# Designing a minibinder for a DUF1858 protein

The target is the DUF1858 domain-containing protein from Veillonella montpellierensis.

Target sequence: MKIRKDMPLVEALAVSPVIPEILVNYGMLCLFCNATEGVSVLEACKGHGMTESYVDDMIEDINDYLANITPEELENARDSIYASFNTYHGRM

Starting binder: PSIYSPATLEAYKNILYFYLRMLGPQYAPEVMRVVRKIDGEDPDEGAEEAFVLMKRLEAKLKAKLQ

Predicted complex (target, then binder):
Amino acid sequence: MKIRKDMPLVEALAVSPVIPEILVNYGMLCLFCNATEGVSVLEACKGHGMTESYVDDMIEDINDYLANITPEELENARDSIYASFNTYHGRM
Amino acid sequence: PSIYSPATLEAYKNILYFYLRMLGPQYAPEVMRVVRKIDGEDPDEGAEEAFVLMKRLEAKLKAKLQ
Repeated sequence: MKIRKDMPLVEALAVSPVIPEILVNYGMLCLFCNATEGVSVLEACKGHGMTESYVDDMIEDINDYLANITPEELENARDSIYASFNTYHGRM
Repeated sequence: PSIYSPATLEAYKNILYFYLRMLGPQYAPEVMRVVRKIDGEDPDEGAEEAFVLMKRLEAKLKAKLQ
């Protein structure tokens, strides 16, 4: 799985709960300001003052993370979050 | 049908999970109430509530990092 800078921002954000963290670390101060408008990752990042070359570095960092995580690890991260919360609320 | 795409709904949940991770488990009931609306009976209302919650949690995170 790879993301591209011309991809809709919401599609990139939908891939993993870790993607928001990487975006914030690179300077995307408002994750949700562009999430409803169909803007690309590049467009959103430029709106936060990032250069295209800085966005290229960010994309490489994200794709490196995705290349080092298996589909099973990604699914387990999502399920582990849900299981923790369901156990917390399901004590009956 | 929802006016929000499946990708938008999933993105909102991932943003809420990010804030929950950064802020701590005391926010889990609020986050999960909204996530369950998105996954269940009223995803449009869930998404609207998610946007409001994301704003509040961002403000709390900024305050914590100061």

All structures and binding effects here are computed predictions, not experimental findings.

## 1. N14D/D39E

Binder N14 hydrogen-bonds to the target backbone at L13 and A14, while binder D39 grazes target Y82. True or false: N14D/D39E would cost the binder some binding.

True, predicted binding falls sharply, and the starting design stays. D14 gains a salt bridge to target R78 but loses both backbone bonds, probably because aspartate lacks asparagine's hydrogen-bond donor. E39 makes no lasting contact.

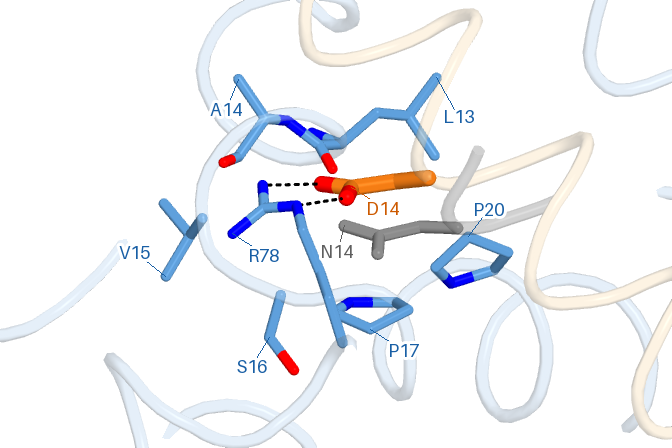
N14D near target L13, A14 and R78, with the old side chain gray, the new one orange and target residues blue. These views use one predicted model apiece and draw its polar contacts as dashes; the text follows the consensus of the predictions, so the two can differ.

## 2. R21K/P29D

Binder R21 forms a salt bridge with target E21; binder P29, in helix 2, lies off the interface. Would R21K/P29D disrupt binding?

No, it enhances predicted binding, and both swaps carry forward. K21 keeps the bridge and adds contact with target I81, while D29 stays uninvolved. Binder E10 and K13 gain contacts with target R78, though binder Y17 loses its hydrogen bond to target Y82. Lysine may fit better, but neither swap is tested alone.

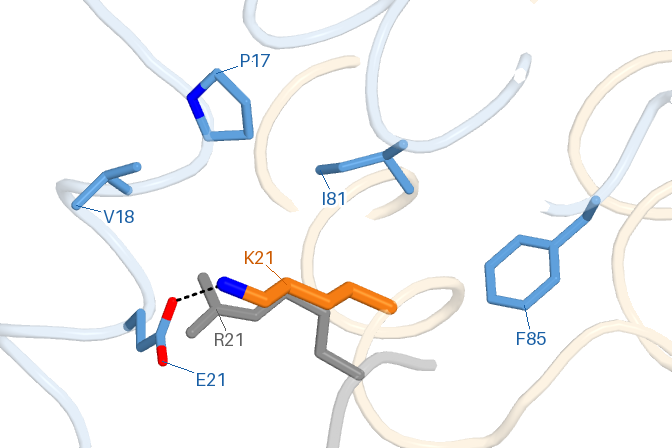
R21K beside target E21 and I81.

## 3. M32Y/R36L

In binder helix 2, M32 rests against target Y82, which binder R36 only brushes. Does the M32Y/R36L variant lose affinity?

Yes, predicted affinity falls below that of the best design so far. Neither new residue holds the target, suggesting that a rigid ring cannot readily replace flexible methionine here.

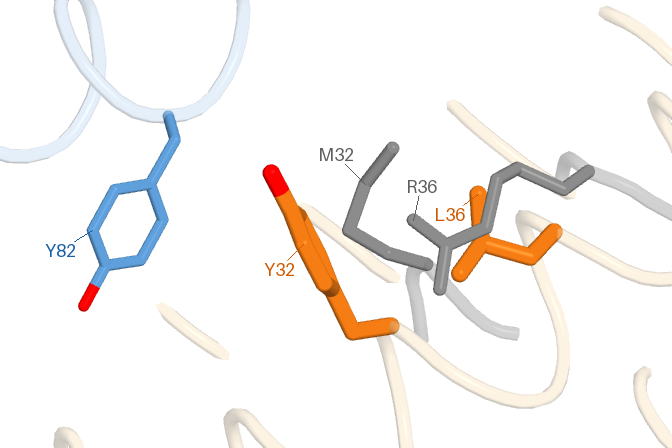
M32Y/R36L with target Y82.

## 4. N14S/K55R

Binder N14 now hydrogen-bonds to target R78 as well as L13 and A14; binder K55 touches target F32. True or false: N14S/K55R would weaken binding.

True, the predicted loss is large. Of those bonds, S14 keeps only the one to target L13, while R55 still meets target F32. Serine seems too short to span asparagine's partners, though K55R may share the blame.

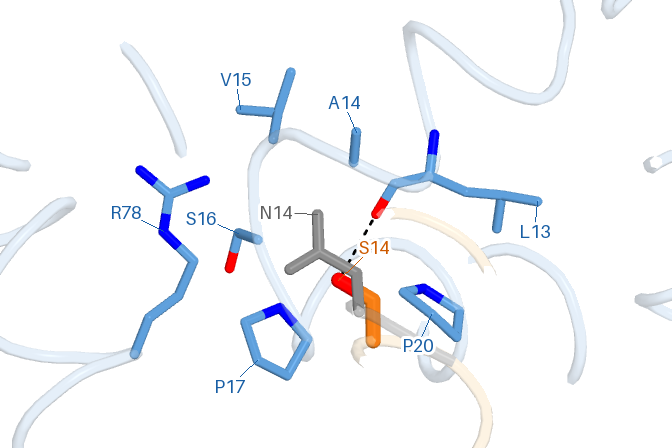
N14S beside target L13, A14 and R78.

## 5. F18L/R36E

Binder F18 nestles among target P20, E21, V24 and L31; binder R36 skims target Y82. Would F18L/R36E disrupt binding?

Yes, modelled binding weakens. L18 no longer reaches target L31, and E36 has no stable partner. Leucine probably fills this largely nonpolar patch less completely.

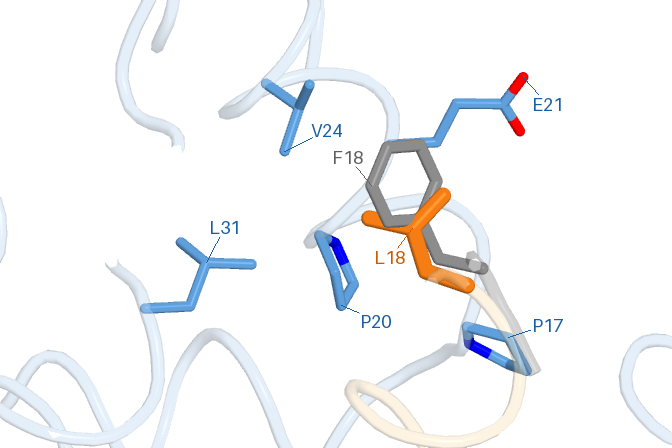
F18L with target P20, E21, V24 and L31.

## 6. T8H/F18I

Binder T8 grazes target V10, and binder F18 spans target P20, E21, V24 and L31. Does the T8H/F18I variant lose affinity?

Yes, computed affinity drops. H8 contacts target V10 and hydrogen-bonds to the target's A35 backbone, while I18 trades target V24 and L31 for P17. Losing the ring's reach may outweigh histidine's additions.

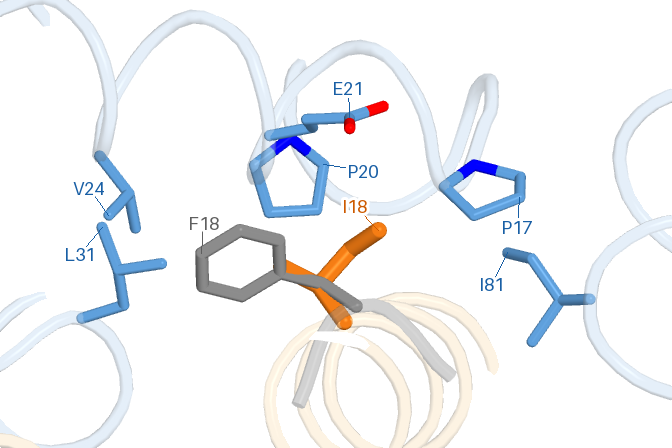
F18I with target P17, V24 and L31.

## 7. E58N/L61F

In binder helix 3, E58 lies against target F32, while L61 has no regular partner. True or false: E58N/L61F would cost the binder some binding.

False; it gains predicted binding and becomes the best design so far. N58 stays against target F32, and F61 reaches target V24. The larger ring plausibly extends the nonpolar interface, although removing the charge at binder position 58 may also help.

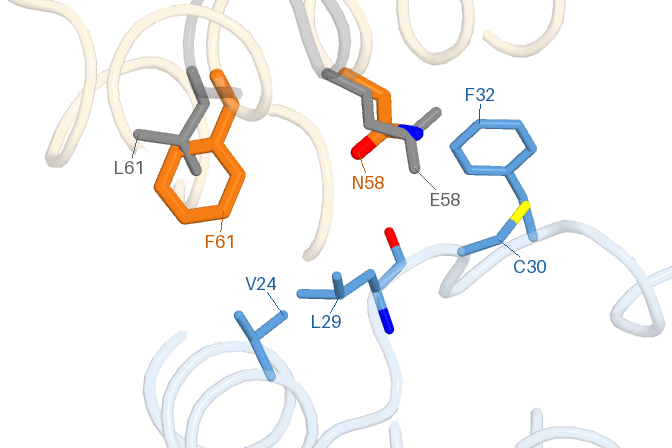
E58N/L61F near target V24 and F32.

## 8. Y19V/K55R

Binder Y19 lightly contacts target L29, L31 and F32, and binder K55 leans on that same F32. Would Y19V/K55R disrupt binding?

Yes, predicted binding is badly disrupted. V19 loses touch with the target, R55 keeps its partner, and binder K21 leaves target I81. Tyrosine may help position helix 1, but both variants containing K55R fare much worse, so either swap could be responsible.

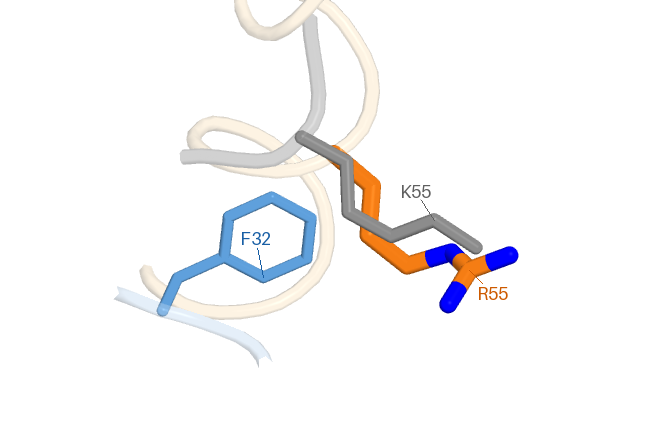
K55R beside target F32.

## 9. A11E/L65V

Binder A11 tucks against target V10 and L13; binder L65 brushes target L29. Does the A11E/L65V variant lose affinity?

Yes, predicted affinity plunges. The variant cannot be placed reliably on the target, so its contacts are unknown. Glutamate is probably too large and too polar for alanine's hydrophobic niche.

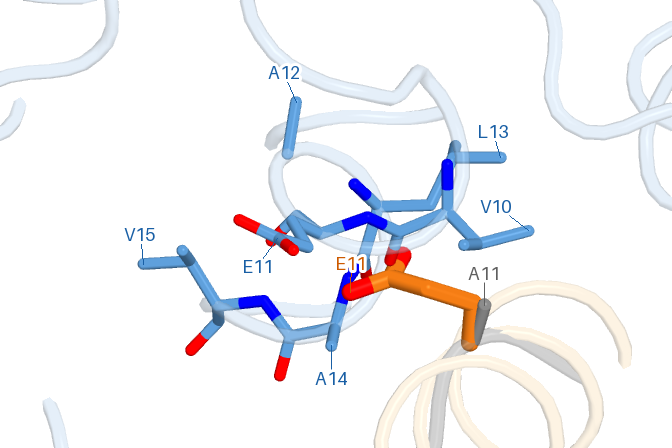
A11E overlaid on the earlier design's pose, near target V10 and L13.

## 10. P25E/F51K

Binder P25 and F51 touch target F85 and F32, respectively. True or false: P25E/F51K would sacrifice some binding.

True, modelled binding declines. E25 keeps target F85 and hydrogen-bonds to target H89, while K51 leaves target F32 for T36. The lost contact between aromatic rings may matter more than the added bond.

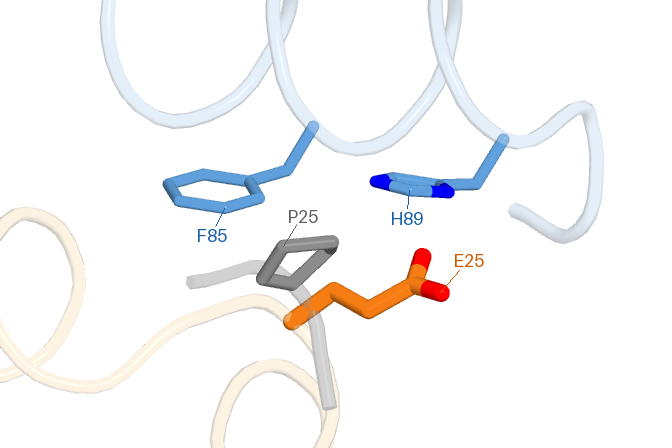
P25E beside target F85 and H89.

## 11. E10Q/F18M

Binder E10 holds target R78 through a salt bridge and a backbone hydrogen bond; binder F18 covers the patch around target V24. Would E10Q/F18M disrupt binding?

Yes, binding is predicted to weaken. M18 keeps all the ring's partners, but Q10 retains only target A14. Neutral glutamine cannot form the salt bridge, a likely contributor.

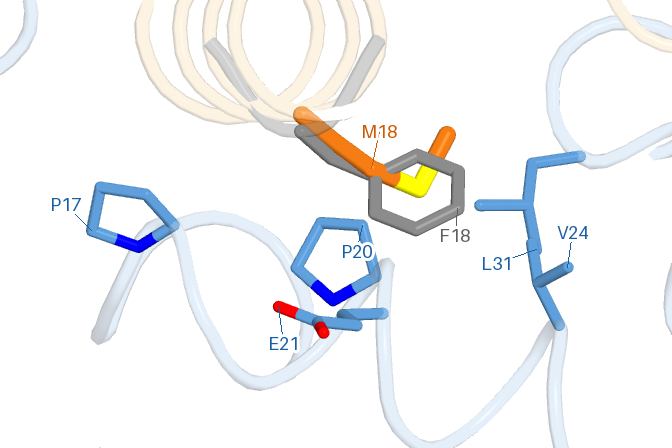
F18M with target P20, E21, V24 and L31.

## 12. E10F/F61R

Binder E10 pairs with target R78, and binder F61 covers target V24. Does the E10F/F61R variant lose affinity?

Yes, the computed loss is large. F10 touches only target A14, and R61 leaves target V24 to hydrogen-bond with the target's L29 backbone. That bond apparently cannot replace a charge pair and a hydrophobic contact.

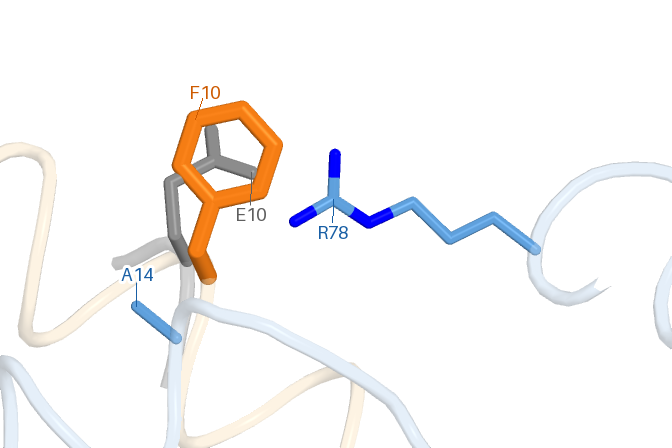
E10F with target A14 and R78.

## 13. L20N/K21H

Binder L20 lies against target I81 and F85, while binder K21 bridges to target E21 and also touches I81. True or false: L20N/K21H would weaken binding.

True, predicted binding drops steeply. N20 keeps only target F85, and H21 disengages. Polar asparagine probably suits this surface poorly, and shorter, mostly neutral histidine is unlikely to sustain a salt bridge.

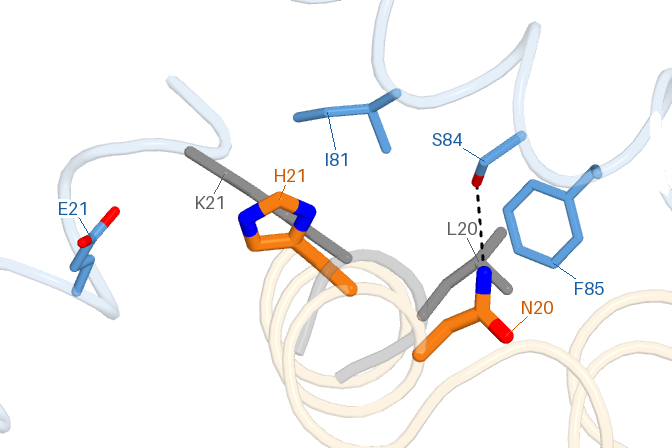
L20N/K21H with target E21, I81 and F85.

## 14. L20V/P25S

Binder L20 and P25 both meet target F85, with L20 also reaching target I81. Would L20V/P25S disrupt binding?

Yes, modelled binding suffers. V20 loses target I81, and S25 merely skims target Y88. These residues likely cover less of the target's hydrophobic helix face.

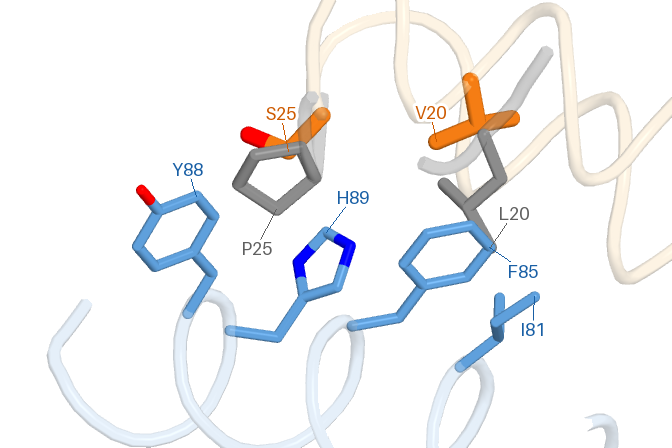
L20V/P25S with target I81, F85 and Y88.

## 15. I15N/P25I

Binder I15 sits against target L13 and L31, and binder P25 against target F85. Does the I15N/P25I variant lose affinity?

Yes, predicted affinity decreases. I25 adds target H89, but N15 loses target L13. An amide is probably a poor match for two leucines.

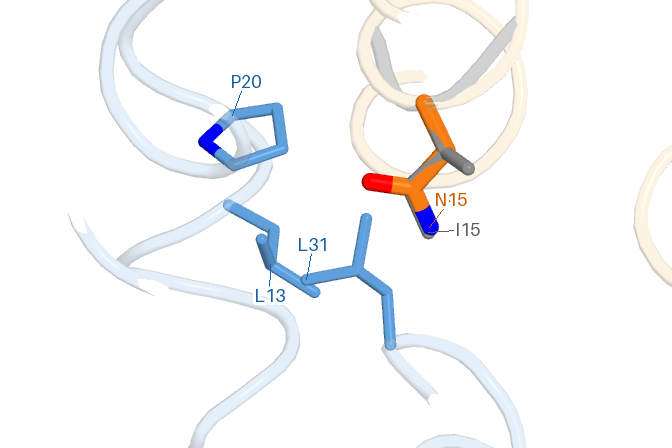
I15N with target L13 and L31.

## 16. Y17F/G24E

Binder Y17 contacts target R78 and I81; G24, in a binder loop, grazes target F85. True or false: Y17F/G24E would cost some binding.

True, computed binding falls. F17 keeps both partners, and E24 finds none. The contacts do not clearly explain this result.

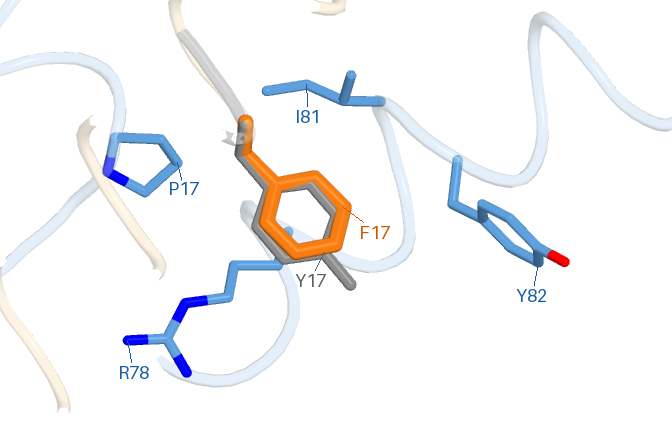
Y17F beside target R78 and I81.

## 17. T8E/Y17D

Binder T8 brushes target V10, while binder Y17 lies along target R78 and I81. Would T8E/Y17D disrupt binding?

Yes, the predicted disruption is severe. E8 settles against target V10. D17 gains a salt bridge to target R78 and a hydrogen bond to target Y82, but loses target I81. The new polar links may not compensate for the missing ring.

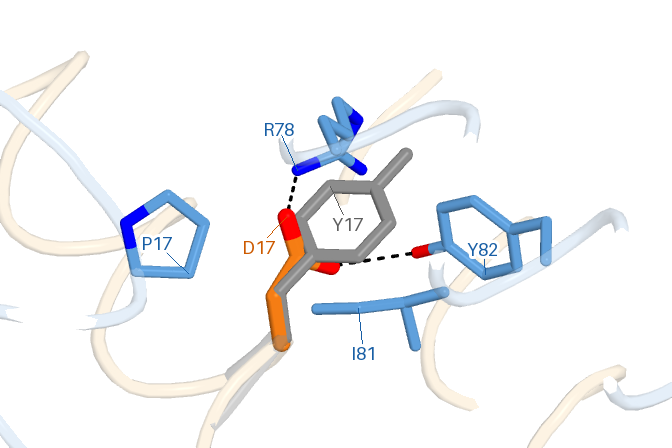
Y17D with target R78, I81 and Y82.

## 18. K13L/M54R

Binder K13 touches target R78 despite their like charges, and binder M54 meets target F32. Does the K13L/M54R variant lose affinity?

Yes, modelled affinity is lower. Both new residues keep those partners, but binder K55 loses target F32 and binder I15 loses target L13. Arginine may unsettle the cluster around target F32, outweighing any relief from charge repulsion.

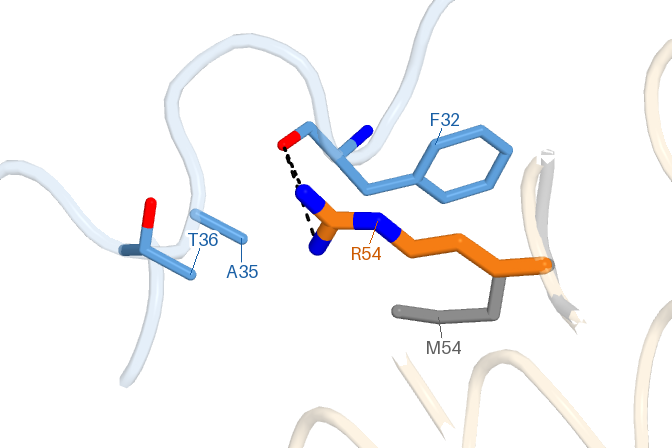
M54R near target F32, A35 and T36.

## What this target wants

The best design overall carries R21K/P29D/E58N/L61F. It is predicted to bind far better than the start, with a confidently modelled interface.

Final binder: PSIYSPATLEAYKNILYFYLKMLGPQYADEVMRVVRKIDGEDPDEGAEEAFVLMKRLNAKFKAKLQ

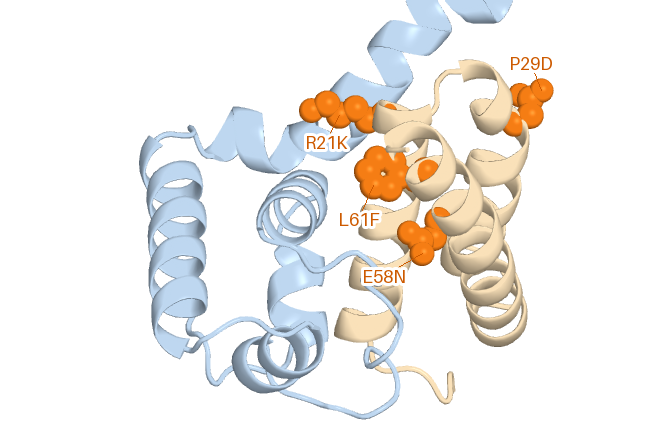
The final complex, with the target pale blue, the binder pale orange and side chains that differ from the start as orange spheres.

Because the swaps come in pairs, preferences at single positions are inferences. Binder helix 1 carries most of the interface. There the predictions favor small A11, hydrophobic I15 and L20, and aromatic Y17 and F18. They also favor specific polar partners: binder N14 for the target backbone at L13 and A14, acidic E10 for target R78, and basic K21 for target E21.

In binder helix 2, the predictions favor keeping P25 and M32 against target F85 and Y82. In helix 3, they favor nonpolar F51 and M54 alongside neutral N58 around target F32, and aromatic F61 against target V24.

They disfavor putting charged or polar groups at hydrophobic contacts, shrinking the aromatic side chains, and giving up existing packing or backbone bonds for a new hydrogen bond or salt bridge.